# Designing a nanobody against a KilA-N domain protein

The target was a KilA-N DNA-binding domain-containing protein from Spiribacter, possibly a single domain of it.

Target sequence: MNPPGTALYRHRGVDVATLRQLDQWAAAPKGTAFRAFKRCQAGLVEERDFFVEPIDAPSDAAAAALIERLRADGRLYPSSHVAILLSRAACSRLQVMPGSDGR

Starting nanobody, numbered sequentially rather than by an antibody scheme: EVQLQASGGGLVQPGGSLRLSCAASGITSSRPRMSWYRQAPGKQREVVATISTSGIISYQDSVEGRFTISRDMAKNTVYLQMNSLKPEDTAVYFCNAWVLDSPEGFYWGQGTQVTVSS

Predicted structure:
């Protein structure tokens, strides 16, 4: 099952989503998905499960174009200096849940 | 405040070697993600080598086999050993750190010039 907002992005042949997309899906405050990412990070492999693209210095032209789309679509927090791009499998492992509706 | 300074650049002949150092201060996490970038005149800044927070090392294809990234965790210092240097390696080399505390914890240092010419 895809997260709410169903638009995944393509990066290096992998369907990816941002941390902000996970927060938006869960109706969770900023930082919720990032905390989940930090908790899981030891079990995630960069360049397989997630990718890191500095917003000011993307790795190539395709990454630069992706950053522009993510910004235009509201998928990056304005304060972010990096885009953390999570594979579909990594998104599932973070288990960011829609928990704010029960609070 | 996080501060980064790259050093060790210079002028070398093709085939030569240099070792760059990046000293970091003000980092509170025990294992930041550290990278080397370079920027040649008239070109965009590009990633050269990275050590992730979990110690996974990656290289740009054009330098793999010639460059080696390493770090001294006690000194929060990252090194780039550059062997078999080519004129196309000429650039200002920068280090950066992502300190994992937040997406805003991404820092750049001033660079060091590397020039490869006869």
């Amino acid at each position: 099952m895809n997260p709410p907002g169903t638009a995944l992005y393509r990066h290096r042949g992998v369907d990816v989503a941002t941390l902000r997309q996970l927060d938006q899906w869960a109706a969770a405050p900023k930082g919720t998905a990032f905390r989940a990412f930090k908790r899981c990070q030891a079990g995630l492999v960069e360049e397989r499960d997630f990718f890191v693209e500095p917003i000011d210095a993307p790795s190539d032209a395709a990454a630069a174009a992706l950053i522009e789309r993510l910004r235009a679509d509201g998928r990056l927090y304005p304060s972010s200096h990096v885009a953390i791009l999570l594979s579909r499998a990594a998104c599932s492992r973070l288990q960011v849940m829609p928990g704010s509706d029960g609070r | 405040e996080v501060q980064l300074q790259a050093s060790g650049g210079g002028l070398v002949q093709p085939g030569g070697s240099l070792r760059l150092s990046c000293a970091a201060s003000g980092i509170t996490s025990s294992r930041p993600r550290m990278s080397w970038y370079r920027q040649a005149p008239g070109k965009q800044r590009e990633v050269v080598a990275t050590i992730s927070t979990s110690g996974i090392i990656s290289y740009q294809d054009s330098v793999e086999g010639r460059f080696t990234i390493s770090r001294d965790m006690a000194k929060n210092t990252v090194y780039l050993q550059m062997n078999s240097l080519k004129p196309e390696d000429t650039a200002v080399y920068f280090c950066n750190a992502w300190v994992l505390d937040s997406p805003e914890g991404f820092y750049w240092g001033q660079g060091t010039q590397v020039t490869v010419s006869s």

All structures and binding outcomes here were predicted computationally, and none was measured in an experiment.

## The middle of CDR3

The starting nanobody served as the current lead. The first design made the substitution S102G in its CDR3, where serine only grazed target F34. Applied to the lead, S102G was predicted to be binding-neutral. Glycine kept the same faint contact, so the serine hydroxyl probably contributed little.

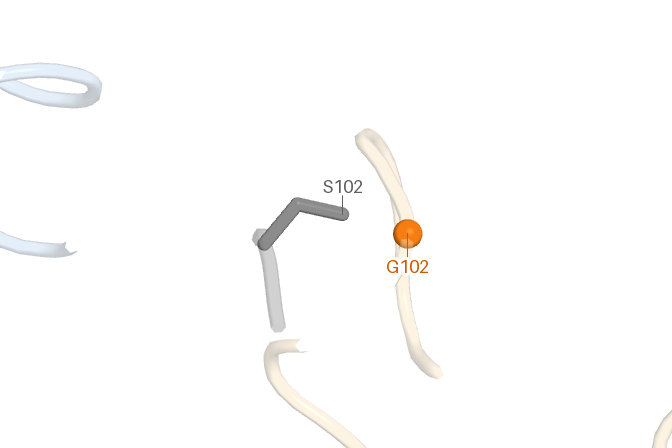
S102G with the old binder overlaid on the new pose and no target residue near enough to draw; close-ups show the old side chain in gray, the new in orange and target residues in blue. These views use one predicted model apiece and draw its polar contacts as dashes; the description keeps to bonds found in a majority of the models.

E104S shortened a CDR3 glutamate that lay against target S79 and hydrogen-bonded to it. This variant matched the lead in predicted affinity. Serine lost both interactions and merely brushed target H81. The bond to S79 was apparently dispensable, perhaps because water can satisfy such polar groups about equally well.

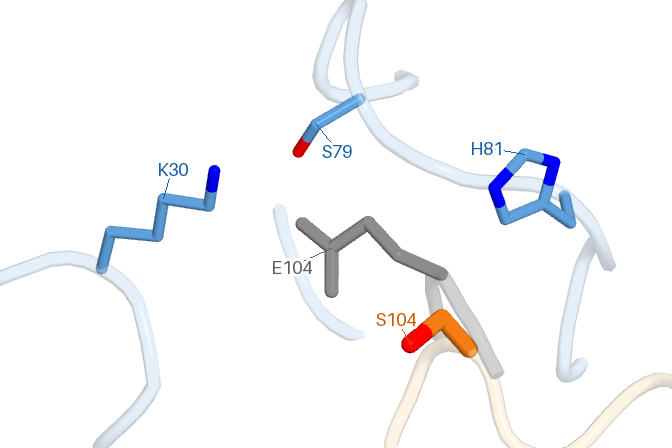
E104S beside target K30, S79 and H81.

L100Y placed an aromatic ring in CDR3 where leucine rested against Q41, in a target helix. Following the substitution, modelled binding was unaltered. Tyrosine touched target F37 as well as Q41, which suggested room for a larger side chain but little reward for it. None of these three substitutions was kept.

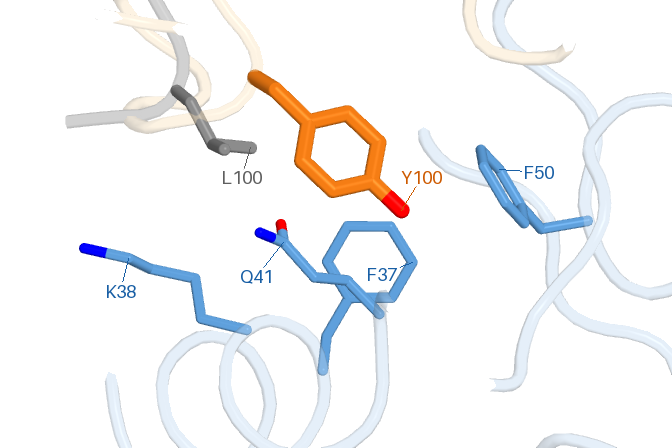
L100Y with target F37, K38, Q41 and F50.

## CDR1 opposite target E46 and V52

Binder R33 formed a salt bridge with target loop residue E46 and leaned on V52 in a target strand. R33I replaced it with a branched hydrophobic residue. Relative to the current lead, this seemed to strongly disfavor formation of the modelled complex. The variant could not be placed reliably on the target, so there were no new contacts to read. Isoleucine cannot pair with a carboxylate, making the lost salt bridge a likely cause.

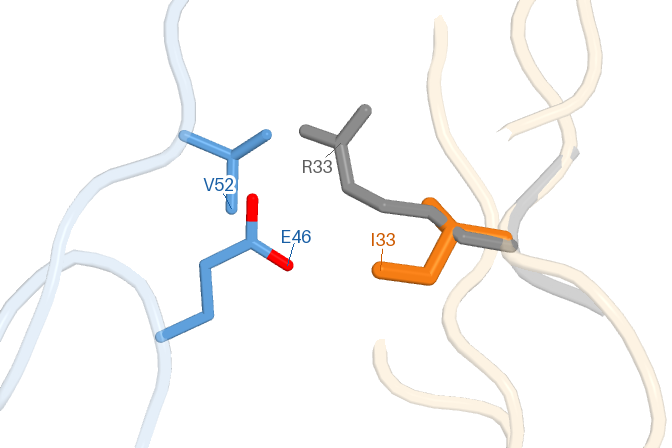
R33I overlaid on the earlier design's pose, with target E46 and V52.

R33V put a smaller branched residue in place of the same arginine. It was predicted to disfavor binding by a wide margin, and again no dependable pose emerged. Valine lacks both the charge and the reach that probably let arginine engage target E46 and V52 together.

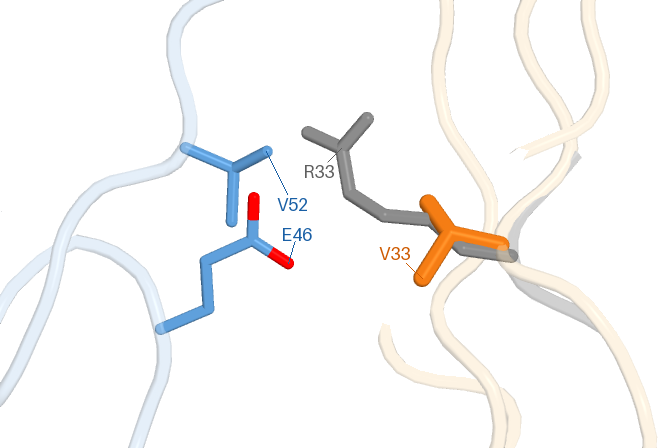
R33V overlaid on the earlier design's pose, with target E46 and V52.

R33M offered those two target residues a long, flexible, uncharged side chain. The variant showed a clear loss of predicted affinity, though a smaller one than with isoleucine or valine, and its pose was also uncertain. Methionine may mimic the hydrocarbon stem of arginine, but it cannot replace the charged tip. The lead retained R33.

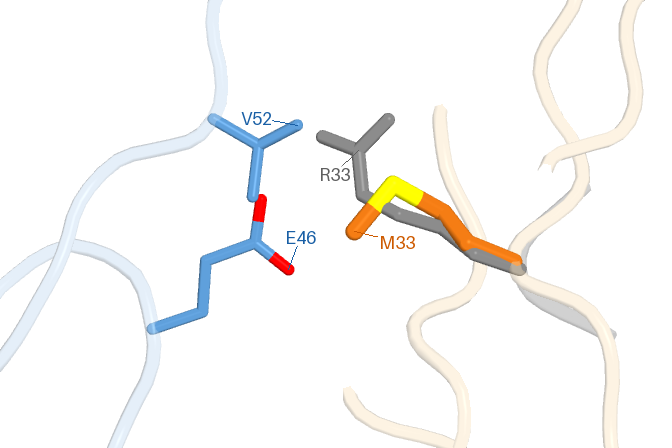
R33M overlaid on the earlier design's pose, with target E46 and V52.

## CDR3 and CDR2 along the target's helices and loops

D101T removed a negative charge from CDR3, where aspartate made glancing contact with the target's helical F34 and K38. Following D101T, computed binding was essentially unchanged. Threonine skimmed the same two residues. An acid near a lysine can look like a useful pair, but this aspartate had formed no salt bridge that could be lost.

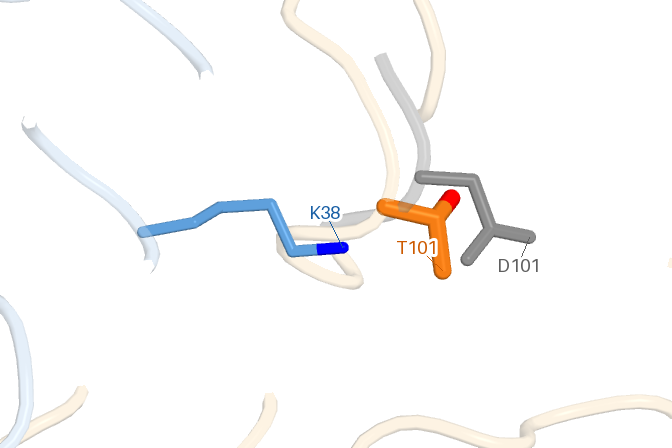
D101T next to target K38.

In CDR2, I56V trimmed a methyl group from an isoleucine that lightly touched target V45 and E46. Relative to the lead, it seemed to leave predicted complex formation unaffected. Valine made no consistent contact with the target, and the original contact was presumably too slight to matter.

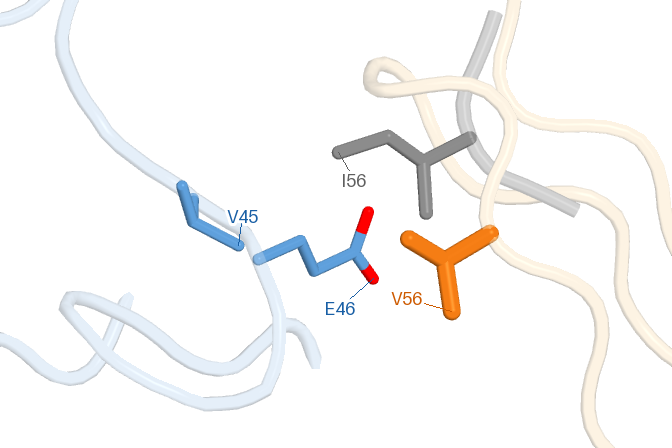
I56V near target V45 and E46.

E104I exchanged the CDR3 glutamate bonded to target S79 for a hydrophobic residue. It was predicted to be neutral for binding. Isoleucine only grazed target K38, and neighboring binder P103 lost its contact with target F34. Together with E104S, this suggested that the lead did not depend on the glutamate side chain.

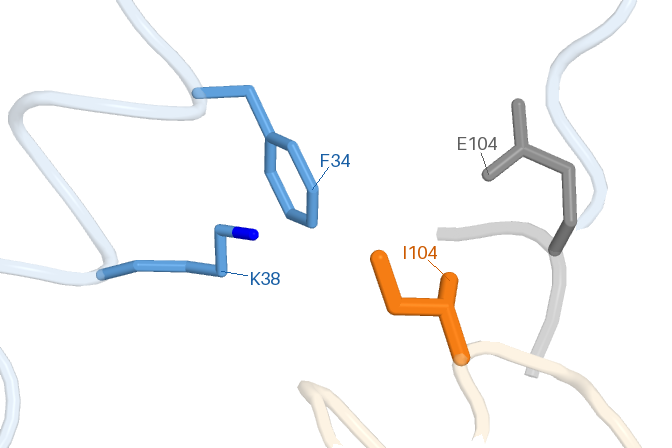
E104I with the old binder overlaid on the new pose, showing target F34 and K38.

S52A removed the hydroxyl from a CDR2 serine that sat against target E46. The variant came out at parity in predicted affinity. Alanine preserved the contact, so a small side chain seemed sufficient, with or without a polar group.

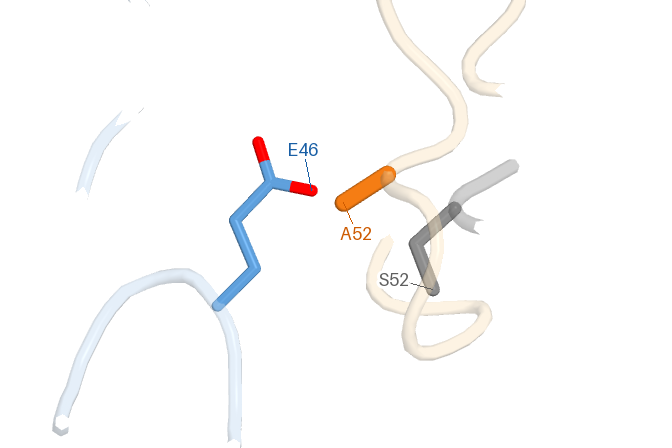
S52A against target E46.

D101E lengthened the CDR3 acid at the fringe of target F34 and K38 by one methylene. Modelled binding stayed about the same after this change. Despite its extra reach, glutamate made only the same marginal contacts and found no salt bridge with K38. The starting nanobody remained the current lead.

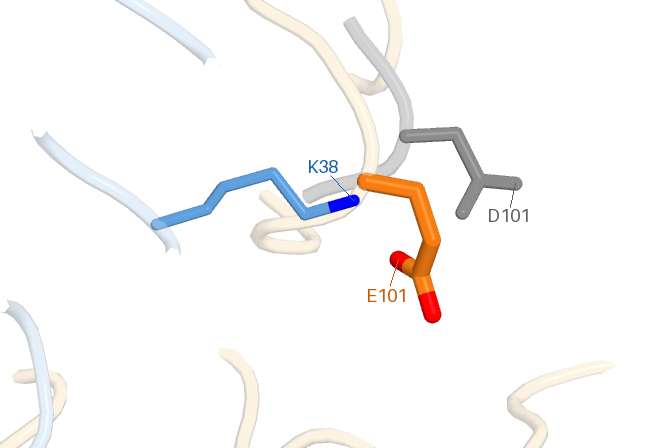
D101E next to target K38.

## CDR2 opposite target R12 and E47

S58R introduced a long, positively charged side chain where a CDR2 serine had no consistent contact with the target. Relative to the lead, it seemed to favor formation of the predicted complex. The arginine lay along target E47 and formed a salt bridge with it, while also approaching the like charge of target R12. Pairing with E47 probably outweighed any repulsion. This design became the current lead.

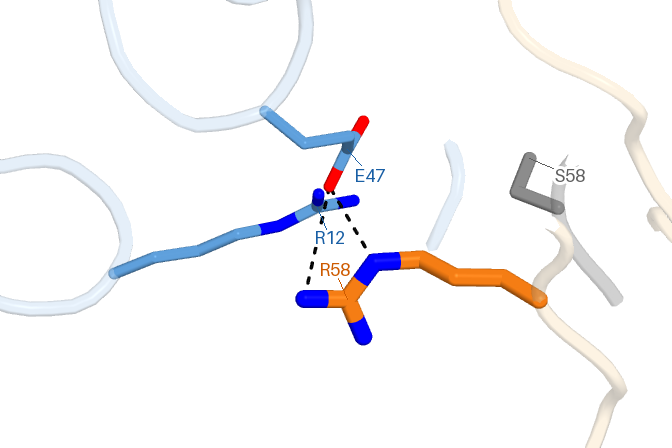
S58R with target R12 and E47.

## CDR3 opposite the target's helix and strands

L100Y was next applied to the lead carrying R58, in which the leucine touched both F37 and Q41 of the target. It was again predicted to be binding-neutral and was not kept. This time tyrosine contacted only Q41. Predicted binding had now stayed level whether contact with F37 was gained or lost, which argued against that contact being decisive.

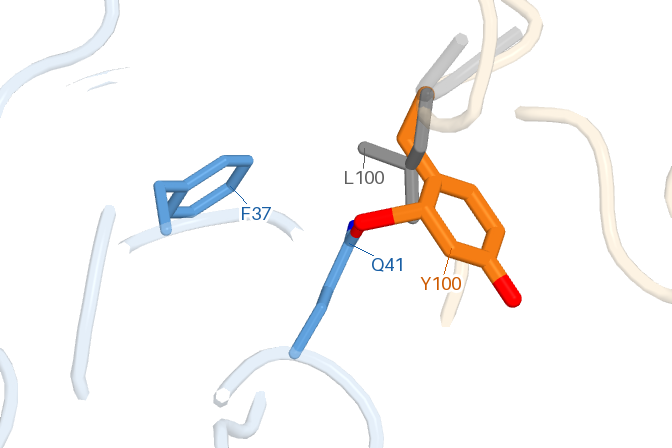
L100Y in the R58 background, with target F37 and Q41.

L100P replaced the same leucine, lying against target F37 and Q41, with a residue that restricts the backbone. The variant showed a gain in predicted affinity. Proline itself touched only Q41, but binder W98 picked up a contact with target F50, and the backbone of binder D101 hydrogen-bonded to target K38. Since tyrosine had added bulk without benefit, proline probably acted through the shape or stiffness of CDR3. L100P joined S58R in the current lead.

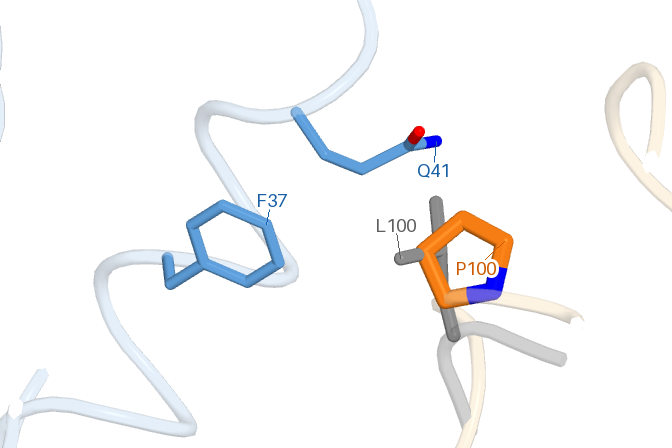
L100P with target F37 and Q41.

F106L swapped an aromatic CDR3 residue for a smaller aliphatic one. In the current lead, the phenylalanine rested on target strand residues P54 and V82. Following F106L, predicted binding was greatly enhanced. Leucine kept both contacts and also touched target H81. Binder P103 gained backbone-to-backbone hydrogen bonds with target H81 and V82, and binder E104 bonded to target S79. The bonds to H81 and S79 had been present at the start but absent from the preceding lead. Meanwhile, the contacts with target F50 and K38 that had arrived with proline disappeared.

The smaller side chain may have let CDR3 settle against the target backbone while still covering the hydrophobic patch. Such pairing depends closely on distance and angle, so a modest change in bulk can matter a great deal. F106L was carried forward.

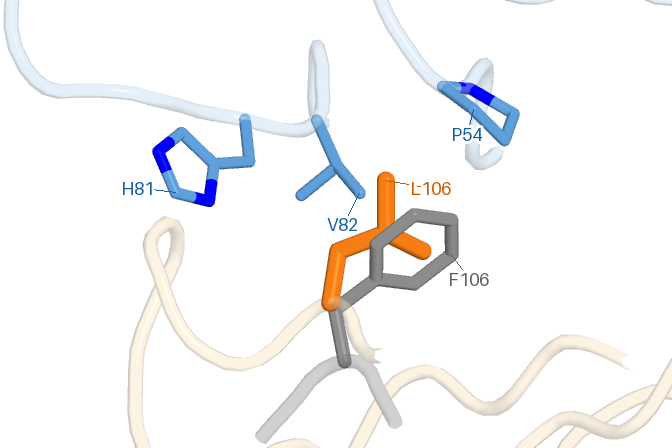
F106L with target P54, H81 and V82.

G105P put a rigid residue between binder E104 and L106, replacing a glycine that had no steady contact with the target. Applied to the current lead, it was predicted to disfavor binding. Proline brushed target H81, but three neighbors lost their hold on that histidine: binder P103 and E104 lost backbone hydrogen bonds, and L106 lost its contact. Glycine probably allowed a loop conformation that proline could not adopt, so it was retained.

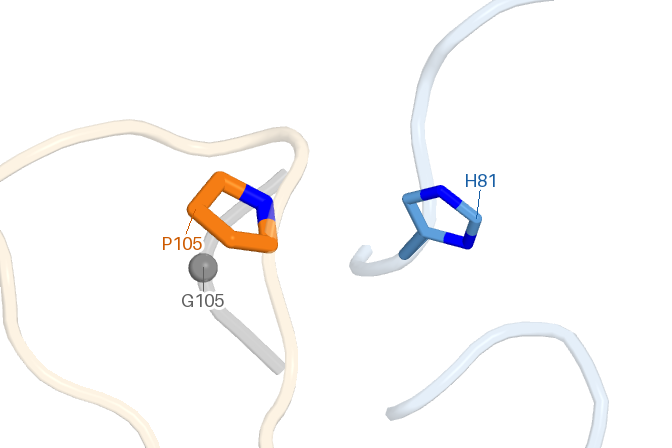
G105P beside target H81.

## What the predictions favor on this target

The best design combined S58R, L100P and F106L. Its predicted binding was far better than that of the starting nanobody, and its interface was modelled with confidence.

Final sequence: EVQLQASGGGLVQPGGSLRLSCAASGITSSRPRMSWYRQAPGKQREVVATISTSGIIRYQDSVEGRFTISRDMAKNTVYLQMNSLKPEDTAVYFCNAWVPDSPEGLYWGQGTQVTVSS

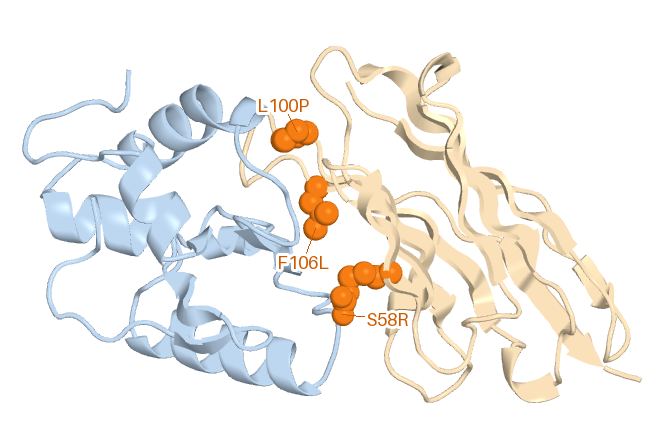
The whole final complex, with the target in pale blue, the binder in pale orange and the side chains that differ from the start as orange spheres.

The predictions favored long, positively charged side chains facing the target's acidic loop: binder R33 paired with target E46, and binder R58 with target E47. Uncharged hydrophobic residues at binder position 33 were best avoided, particularly short branched ones.

On the target's strands, the models favored hydrophobic coverage that left room for backbone pairing. Leucine suited binder position 106 better than phenylalanine, lying against target P54, H81 and V82, while binder P103 paired with the backbone of H81 and V82. Binder W98 covered target V52, V82 and I84, although neither it nor P103 was ever varied.

Proline was favored at binder position 100 and disfavored at 105, where glycine did better, so stiffening CDR3 had to be judged site by site. The substitutions tried at binder positions 52, 56, 101, 102 and 104 made little predicted difference in the starting background. Overall, the predictions favored a binder that pairs arginines with the target's two loop glutamates and fits CDR3 closely along target H81 and V82.